User: What chemical problem does this site on an HTH arsR-type domain-containing protein pose for a nanobody?

Reply: Its helices mix greasy side chains with charged and hydroxyl-bearing ones. A binder has to cover the former while giving any polar group it buries a partner to replace water. The structures and outcomes here are all computed, with each design judged at its predicted interface, and none is measured.

User: These are the sequences, each numbered sequentially, without an antibody numbering scheme.

Target: MPDPSPEQPLYEIKANLFKALAHPARIRVLEILSTNGEPTAVSELLTATELEPTLLSQHLGVLKRHHVVTGNRTGNAVFYELAHPKISDLLVIARTFLIDTLGAQREQFDAISSLPPVTPR

Starting nanobody: QVQLVESGGGLVQPGGSLRLSCAASGFTSPILATNWYRQVPGQGLEWVTSILNSGLTLYADSVKGRFTVSRDNPKSTVSLQMNSLKPEDTGVYYCMAFDNAGRGEVHWGQGTQVTVSS

Backbone model:
């Protein structure tokens, strides 16, 4: 259900989204969900993140309240997935940005060592 | 093991076209992004374009409208169509890709030379 907040500008709404993402554990959960590409059981998330169960539950709650993930119960298990595939794109773009910006400074040094050797053609 | 192999480089006149390919093998999970970079002599490595697993494409301003990246999933290849080539496009073109496996390593091809000259 769209619930526009006519007094809340878009840049504030975007800021709230990024606040929901701004924790290493939540980024890790989203990476796992993105890689799996399908609903993932909480038991699997516990194993993959190695988080304490109460802590994982709190992080999933933050992500769910901000509509970054959805949770569904099937039988005795709860499954989570990304609320929208564009969340995955956001994470990948962030990674490409970090590779370009952080790697660029290191890459002036590391590019010689990480690129293939130059060979005559 | 993971391998990326570029092909399709060569010598072309200004205004001409080339099509580069990047063939991927050995990835154990889905490739999240395939990227093209180029190295011009005397300059650093320059990002050119990316194609994400979703199909989303991104282009550097210097190549927008002239270059098109696409993916052929059955062949595990990414192609870069380069039109209206300029001398400034001369360089070694590298593909780079990553997935979520391992420690988050990126994988580079060996590069293919593109030369735009009269």
């Amino acid at each position: 259900m769209p619930d526009p907040s006519p007094e809340q500008p878009l840049y504030e709404i975007k800021a709230n989204l990024f606040k929901a993402l701004a924790h290493p554990a939540r980024i890790r959960v989203l990476e796992i969900l993105s890689t799996n590409g399908e609903p993932t059981a909480v038991s699997e998330l516990l194993t993959a993140t190695e988080l304490e169960p109460t802590l994982l539950s709190q992080h999933l709650g933050v992500l769910k309240r901000h509509h970054v993930v959805t949770g569904n119960r099937t039988g005795n298990a709860v499954f989570y997935e990304l609320a929208h595939p564009k969340i995955s794109d956001l994470l990948v773009i962030a990674r490409t940005f970090l590779i370009d910006t952080l790697g660029a400074q290191r890459e002036q040094f590391d590019a010689i060592s990480s690129l293939p050797p130059v060979t005559p053609r | 093991q993971v391998q990326l192999v570029e092909s399709g480089g060569g010598l072309v006149q200004p205004g001409g076209s080339l099509r580069l390919s990047c063939a991927a093998s050995g990835f154990t999970s889905p490739i999240l992004a395939t990227n093209w970079y180029r190295q011009v002599p005397g300059q650093g490595l320059e990002w050119v374009t990316s194609i994400l697993n979703s199909g989303l494409t991104l282009y550097a301003d210097s190549v927008k409208g002239r270059f098109t990246v696409s993916r052929d999933n059955p062949k595990s290849t990414v192609s870069l169509q380069m039109n209206s080539l300029k001398p400034e496009d001369t360089g070694v073109y590298y593909c780079m890709a990553f997935d979520n496996a391992g420690r988050g390593e990126v994988h580079w091809g060996q590069g293919t030379q593109v030369t735009v000259s009269s």

Each design is compared with its parent, the best so far. What happens with S54->Y and V106->A? In CDR2, S54 hydrogen-bonds to target D89, while V106 in CDR3 rests against target I99.

Reply: Predicted binding is greatly reduced, and no reliable pose emerges. Tyrosine may be too long to replace serine's hydrogen bond, and alanine offers less greasy surface, but their effects cannot be separated.

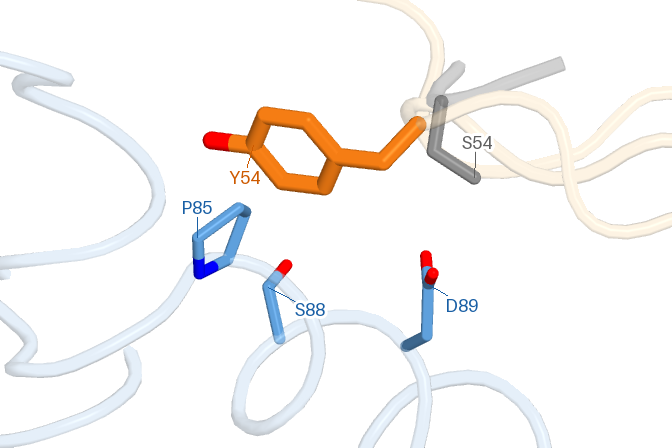
S54->Y near target P85, S88 and D89, with old side chains gray, new ones orange and target residues blue in all close-ups. Here and below, any dashes link polar atoms that lie close in one sampled model; only those that persist from model to model count as bonds in the text.

User: And N100->S? This CDR3 asparagine hydrogen-bonds to target T35.

Reply: That reduces predicted binding. Serine touches T35 without the hydrogen bond, the pose shifts, and framework Y37 stops packing against target D100. Serine is probably too short to bond from here.

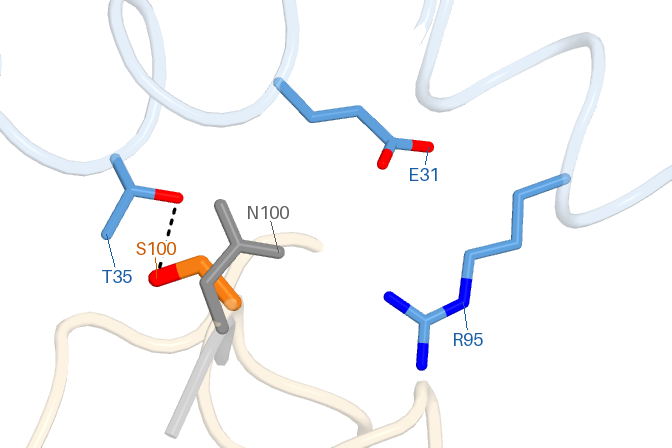
N100->S with target E31, T35 and R95.

User: In CDR2, L56 lies against target D89 and L58 grazes target I93. How do L56->M and L58->G fare?

Reply: Predicted binding is sharply reduced, with no dependable pose. Methionine is more flexible than leucine, and glycine removes a side chain and loosens the backbone. Either could unsettle CDR2.

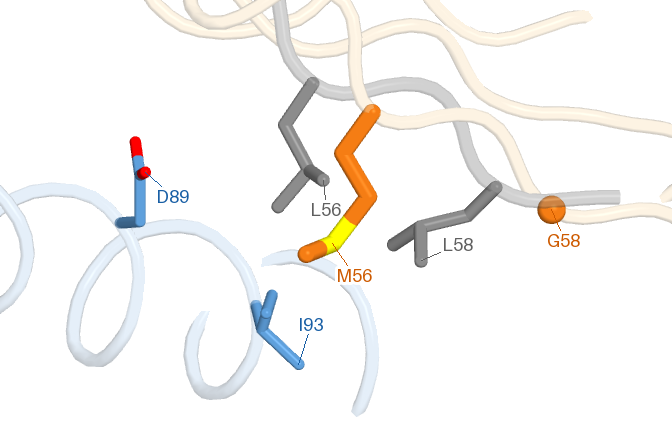
L56->M and L58->G with target D89 and I93.

User: What about F98->N with V106->D? In CDR3, F98 contacts target V92, R95, T96 and I99, and V106 also meets I99.

Reply: The pair leaves predicted binding much reduced and the pose unresolved. Two hydrophobic side chains become polar opposite a largely greasy patch, which probably makes shedding water costly.

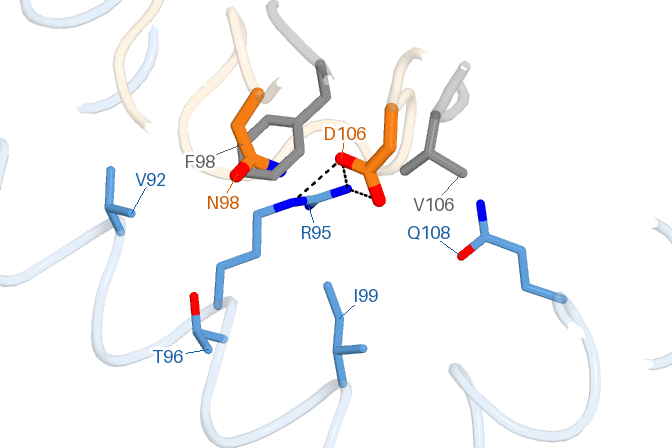
F98->N and V106->D with target V92, R95, T96 and I99.

User: S29 in CDR1 has no consistent target contact. What does S29->R do?

Reply: Predicted binding is improved, and this design becomes the parent. Arginine reaches target T35, and binder L58 settles against I93. Backbone hydrogen bonds form from binder N100 to R95 and from A101 to T35, although D99 loses its bond to R95 and F98 leaves T96. The long side chain may help seat the neighboring CDR3.

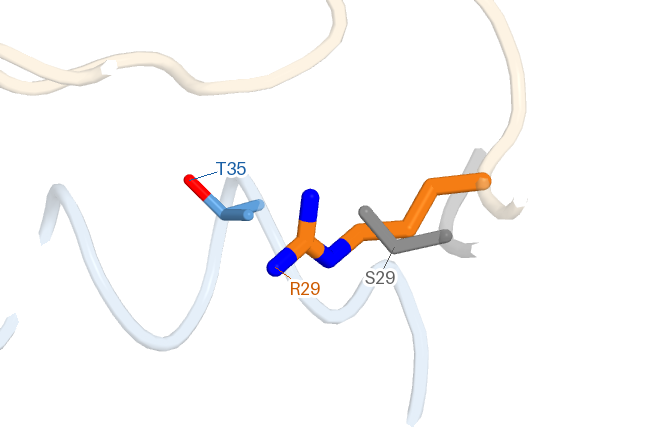
S29->R with target T35.

User: With R29 now against target T35, what comes of R29->T?

Reply: Here predicted binding is reduced. Threonine still touches T35, but the pose shifts, binder L52 leaves I93, and the backbone bonds of N100 and A101 vanish. The earlier F98 and D99 contacts return, and N100 bonds to target E31's backbone. Merely touching T35 seems insufficient, so arginine's reach may be what matters.

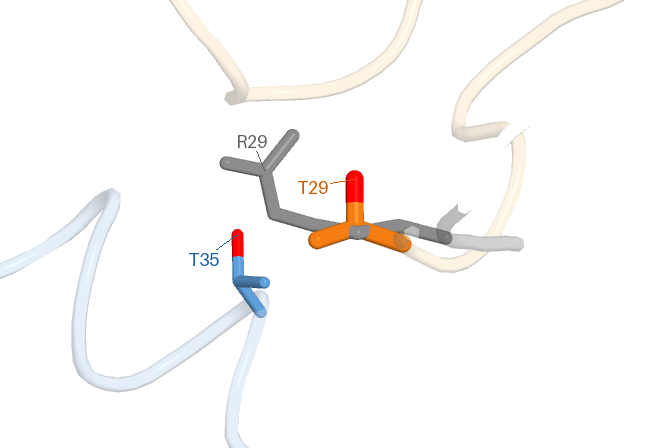
R29->T with target T35.

User: L32 in CDR1 sits on target V92. How about L32->N?

Reply: The mutation greatly reduces predicted binding. Asparagine keeps the V92 contact, but the nanobody moves and its L58 loses I93. Though close to leucine in size, asparagine carries an amide that valine cannot hydrogen-bond with through its side chain, a likely cost.

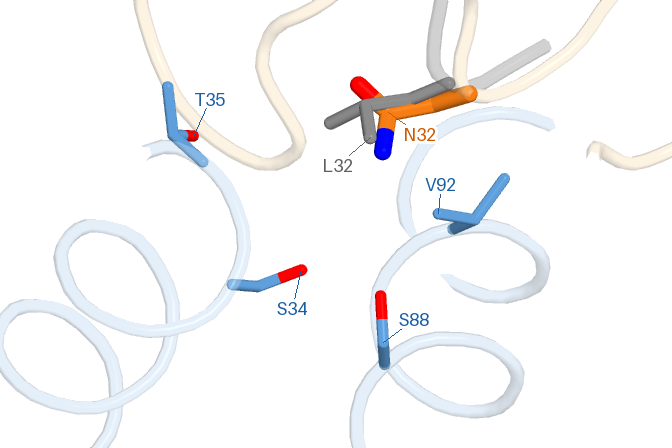
L32->N with target S34, T35, S88 and V92.

User: Binder N35, at the end of CDR1, only brushes target T96. What follows from N35->F?

Reply: Predicted binding is strongly reduced, and no convincing pose remains. A light contact need not mean spare room, and the ring may crowd the interface or the nanobody's own loops.

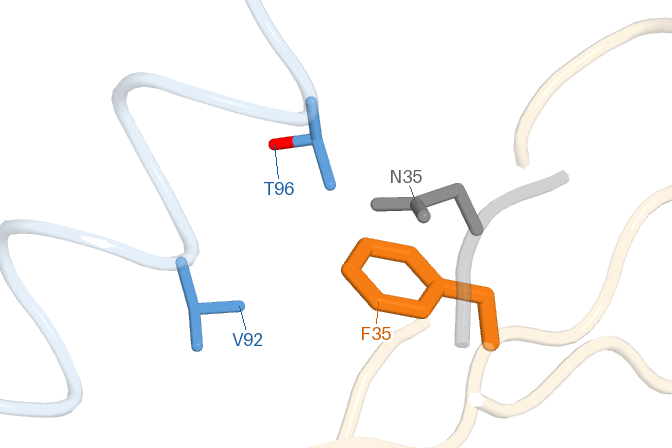
N35->F with target V92 and T96.

User: In CDR2, S50 skims target T96, and L52 covers target D89, V92 and I93. What of S50->R with L52->G?

Reply: Together they leave predicted binding far reduced, without a trustworthy pose. Glycine strips away a hydrophobic contact and arginine adds a bulky charge nearby, so either may be responsible.

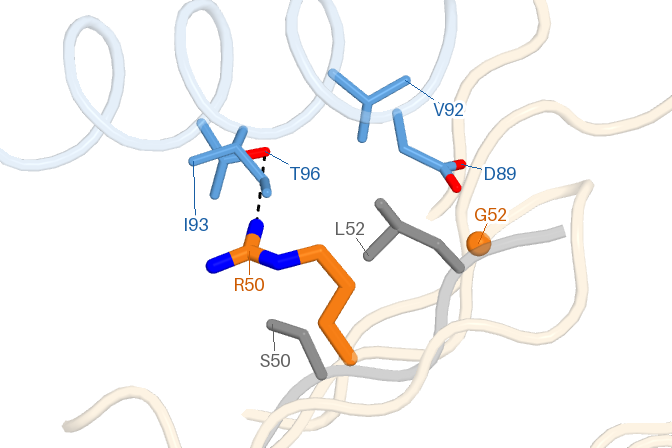
S50->R and L52->G with target D89, V92, I93 and T96.

User: The backbone of G102 in CDR3 hydrogen-bonds to target R95. What about G102->N?

Reply: Predicted binding is reduced. Asparagine touches target E31 but lacks the R95 bond, while binder N100 loses T35 and L58 loses I93. The loop may need glycine's small size or backbone freedom.

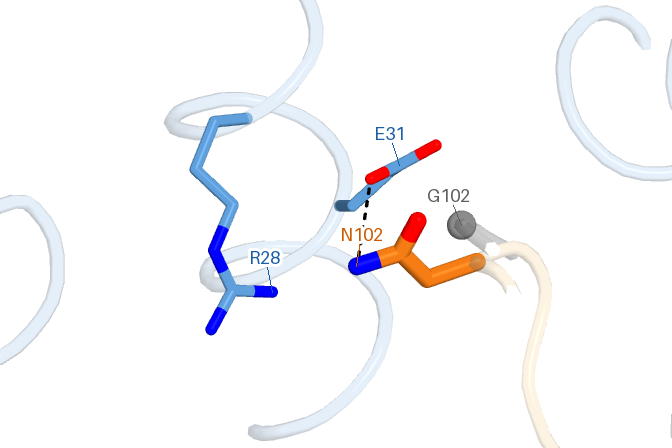
G102->N with target R28 and E31.

User: And N100->D? Binder N100 packs and hydrogen-bonds with target T35, and its backbone bonds to target R95.

Reply: This improves predicted binding and is carried forward. Aspartate keeps all those contacts, while a backbone bond to R95 passes from binder G102 to R103. The contacts explain little, but a negative charge of nearly the same shape plausibly suits the nearby R95.

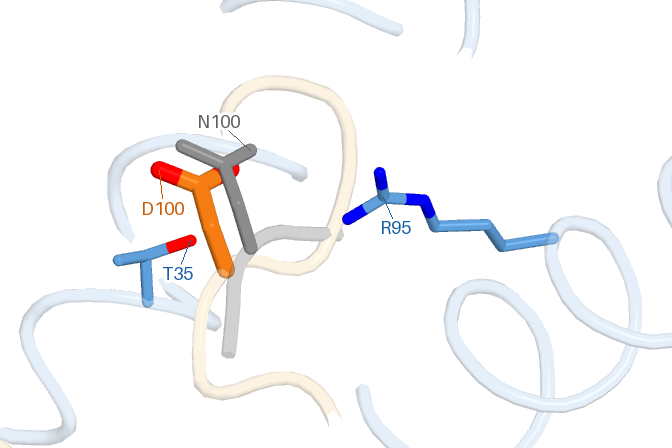
N100->D with target T35 and R95.

User: What about S54->A with V106->A? S54 bonds to target D89, and V106 now only grazes target R95 and I99.

Reply: Predicted binding is heavily reduced, with no reliable pose. Alanine adds no bulk at 54, which points toward the lost hydroxyl as a cost. However, both designs that change S54 also carry V106->A, so the cause stays open.

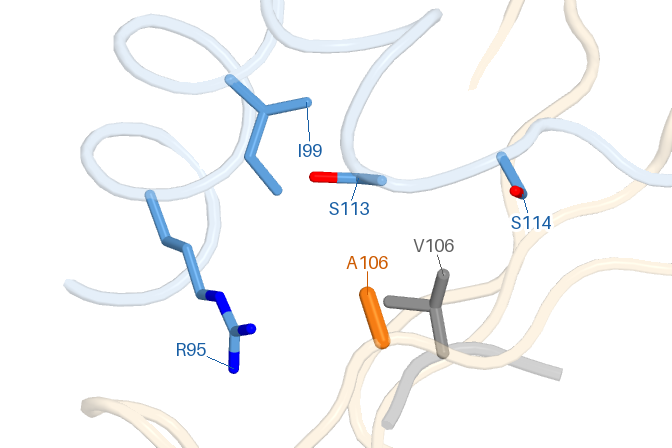
V106->A with target R95, I99, S113 and S114.

User: F98 now rests on target V92 and R95. How does F98->I compare?

Reply: It reduces predicted binding. Isoleucine only skims V92, R95 and T96, and as the pose shifts, binder R29 loses T35, L52 loses V92 and M96 loses I99. Greasiness alone seems inadequate, and the flat ring probably fills this space better.

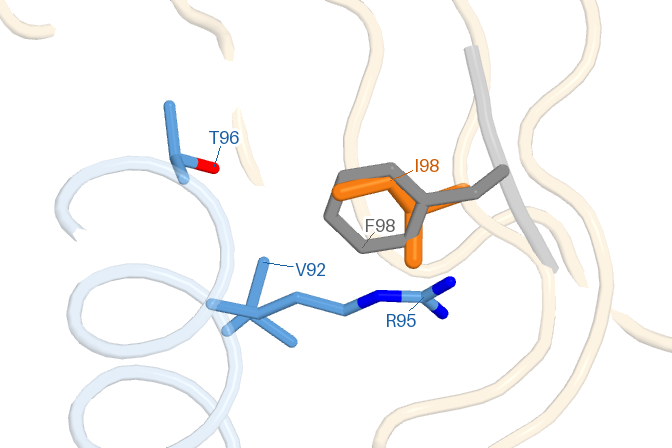
F98->I with target V92, R95 and T96.

User: What happens with D100->H and V106->M? Binder D100 bonds to target T35 and, through its backbone, R95, while V106 lightly touches R95 and I99.

Reply: Predicted binding is markedly reduced, although methionine packs against I99 and F98 regains T96. Histidine keeps the T35 packing and the backbone bond, but loses the T35 hydrogen bond and the negative charge. Binder R103 leaves target R28 and yields its R95 bond to G102. Losing aspartate may be the cost, though methionine could contribute.

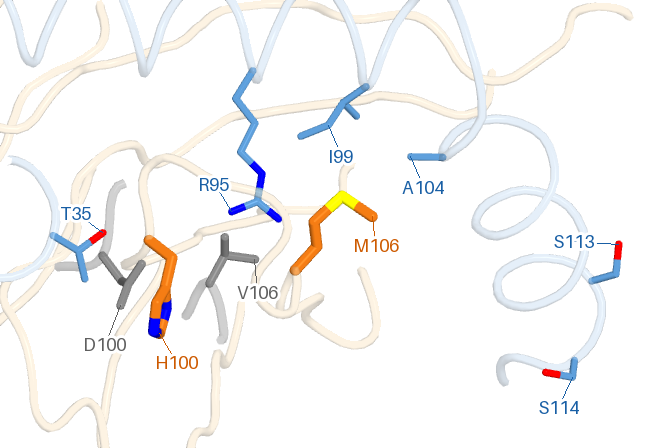
D100->H and V106->M with target T35, R95 and I99.

User: G104 in CDR3 also bonds to target R95 through its backbone. What does G104->K do?

Reply: The result is greatly reduced predicted binding. That bond survives and binder E105 adds another, but binder D100 loses its T35 hydrogen bond and R103 leaves target R28. Lysine may strain the loop or bring unwelcome positive charge toward R95.

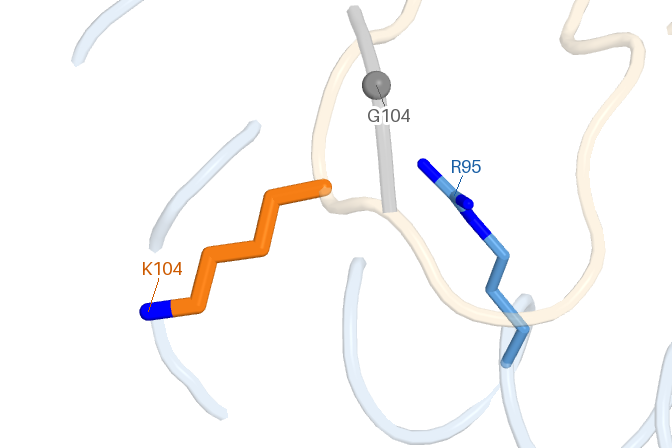
G104->K with target R95, the old binder overlaid on the new pose.

User: In CDR3, R103 presses against the like-charged target R28 and makes a backbone bond to target R95, which E105 grazes. What about R103->E with E105->P?

Reply: Predicted binding is improved, making this the parent. The pose shifts, both new residues only brush R95, and G102 recovers its backbone bond to it. No salt bridge appears, so relief of the repulsion with R28 is a plausible reason. Proline may also stiffen the loop, and neither mutation can take sole credit.

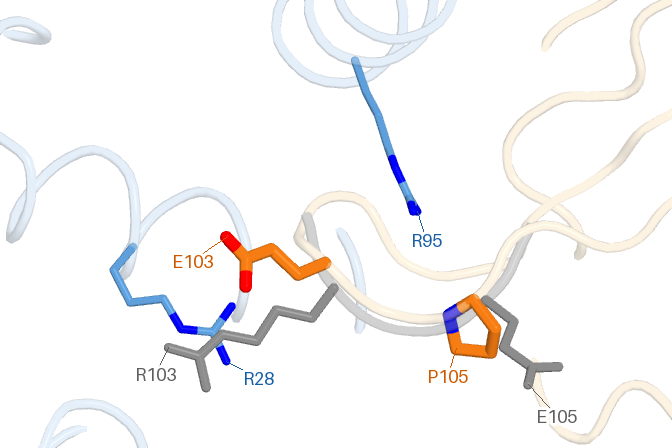
R103->E and E105->P with target R28 and R95.

User: In this altered loop, with G102 bonding to target R95, how does G102->N fare?

Reply: This time predicted binding is sharply reduced. Asparagine touches target E31 and even keeps the R95 bond, yet the pose shifts. A missing bond cannot explain both results at 102, whereas a preference for glycine's size or flexibility could.

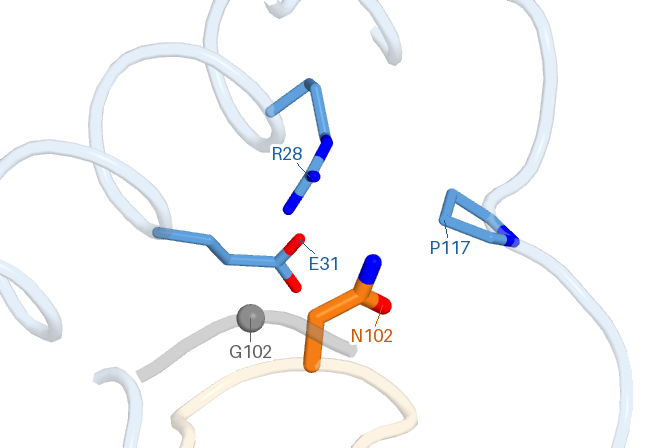
G102->N with target R28, E31 and P117.

User: And F98->Y, where the ring lies on target V92 and R95?

Reply: Predicted binding is reduced, even though tyrosine keeps both contacts and adds hydrogen bonds to T96 and the V92 backbone. The contacts do not explain this. Perhaps burying the hydroxyl costs more than those bonds repay.

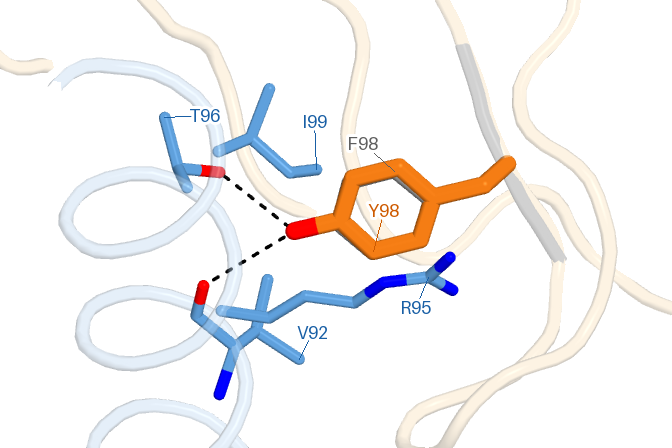
F98->Y with target V92, R95, T96 and I99, the old binder overlaid on the new pose.

User: Which design comes out best overall?

Reply: The one carrying S29->R, N100->D, R103->E and E105->P. Its predicted binding is greatly improved over the start, and its interface is modelled with confidence.

Final nanobody: QVQLVESGGGLVQPGGSLRLSCAASGFTRPILATNWYRQVPGQGLEWVTSILNSGLTLYADSVKGRFTVSRDNPKSTVSLQMNSLKPEDTGVYYCMAFDDAGEGPVHWGQGTQVTVSS

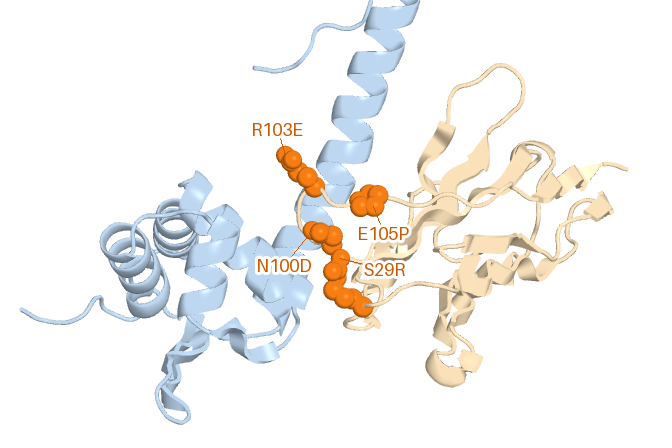
The whole final complex, target pale blue and binder pale orange, with side chains that differ from the start as orange spheres.

User: So what does this target want from a binder?

Reply: The predictions favor hydrophobic cover for target V92, I93 and I99, supplied by binder L32, L52, M96 and F98, with phenylalanine preferred at 98. Binder S54 and Y37 provide hydroxyls for target D89 and D100, though neither is tested alone.

Target T35 is met by a long arginine at binder 29, aspartate at 100 and the backbone of A101. Target R95 takes backbone hydrogen bonds from binder D100, G102 and G104, with glycine favored at the latter two positions.

The predictions disfavor polar groups at binder 32 and 98, a bulky ring at 35, side chains at 102 and 104, and probably positive charge near target R28 and R95. An added contact is not enough if the side chain fits its surroundings poorly.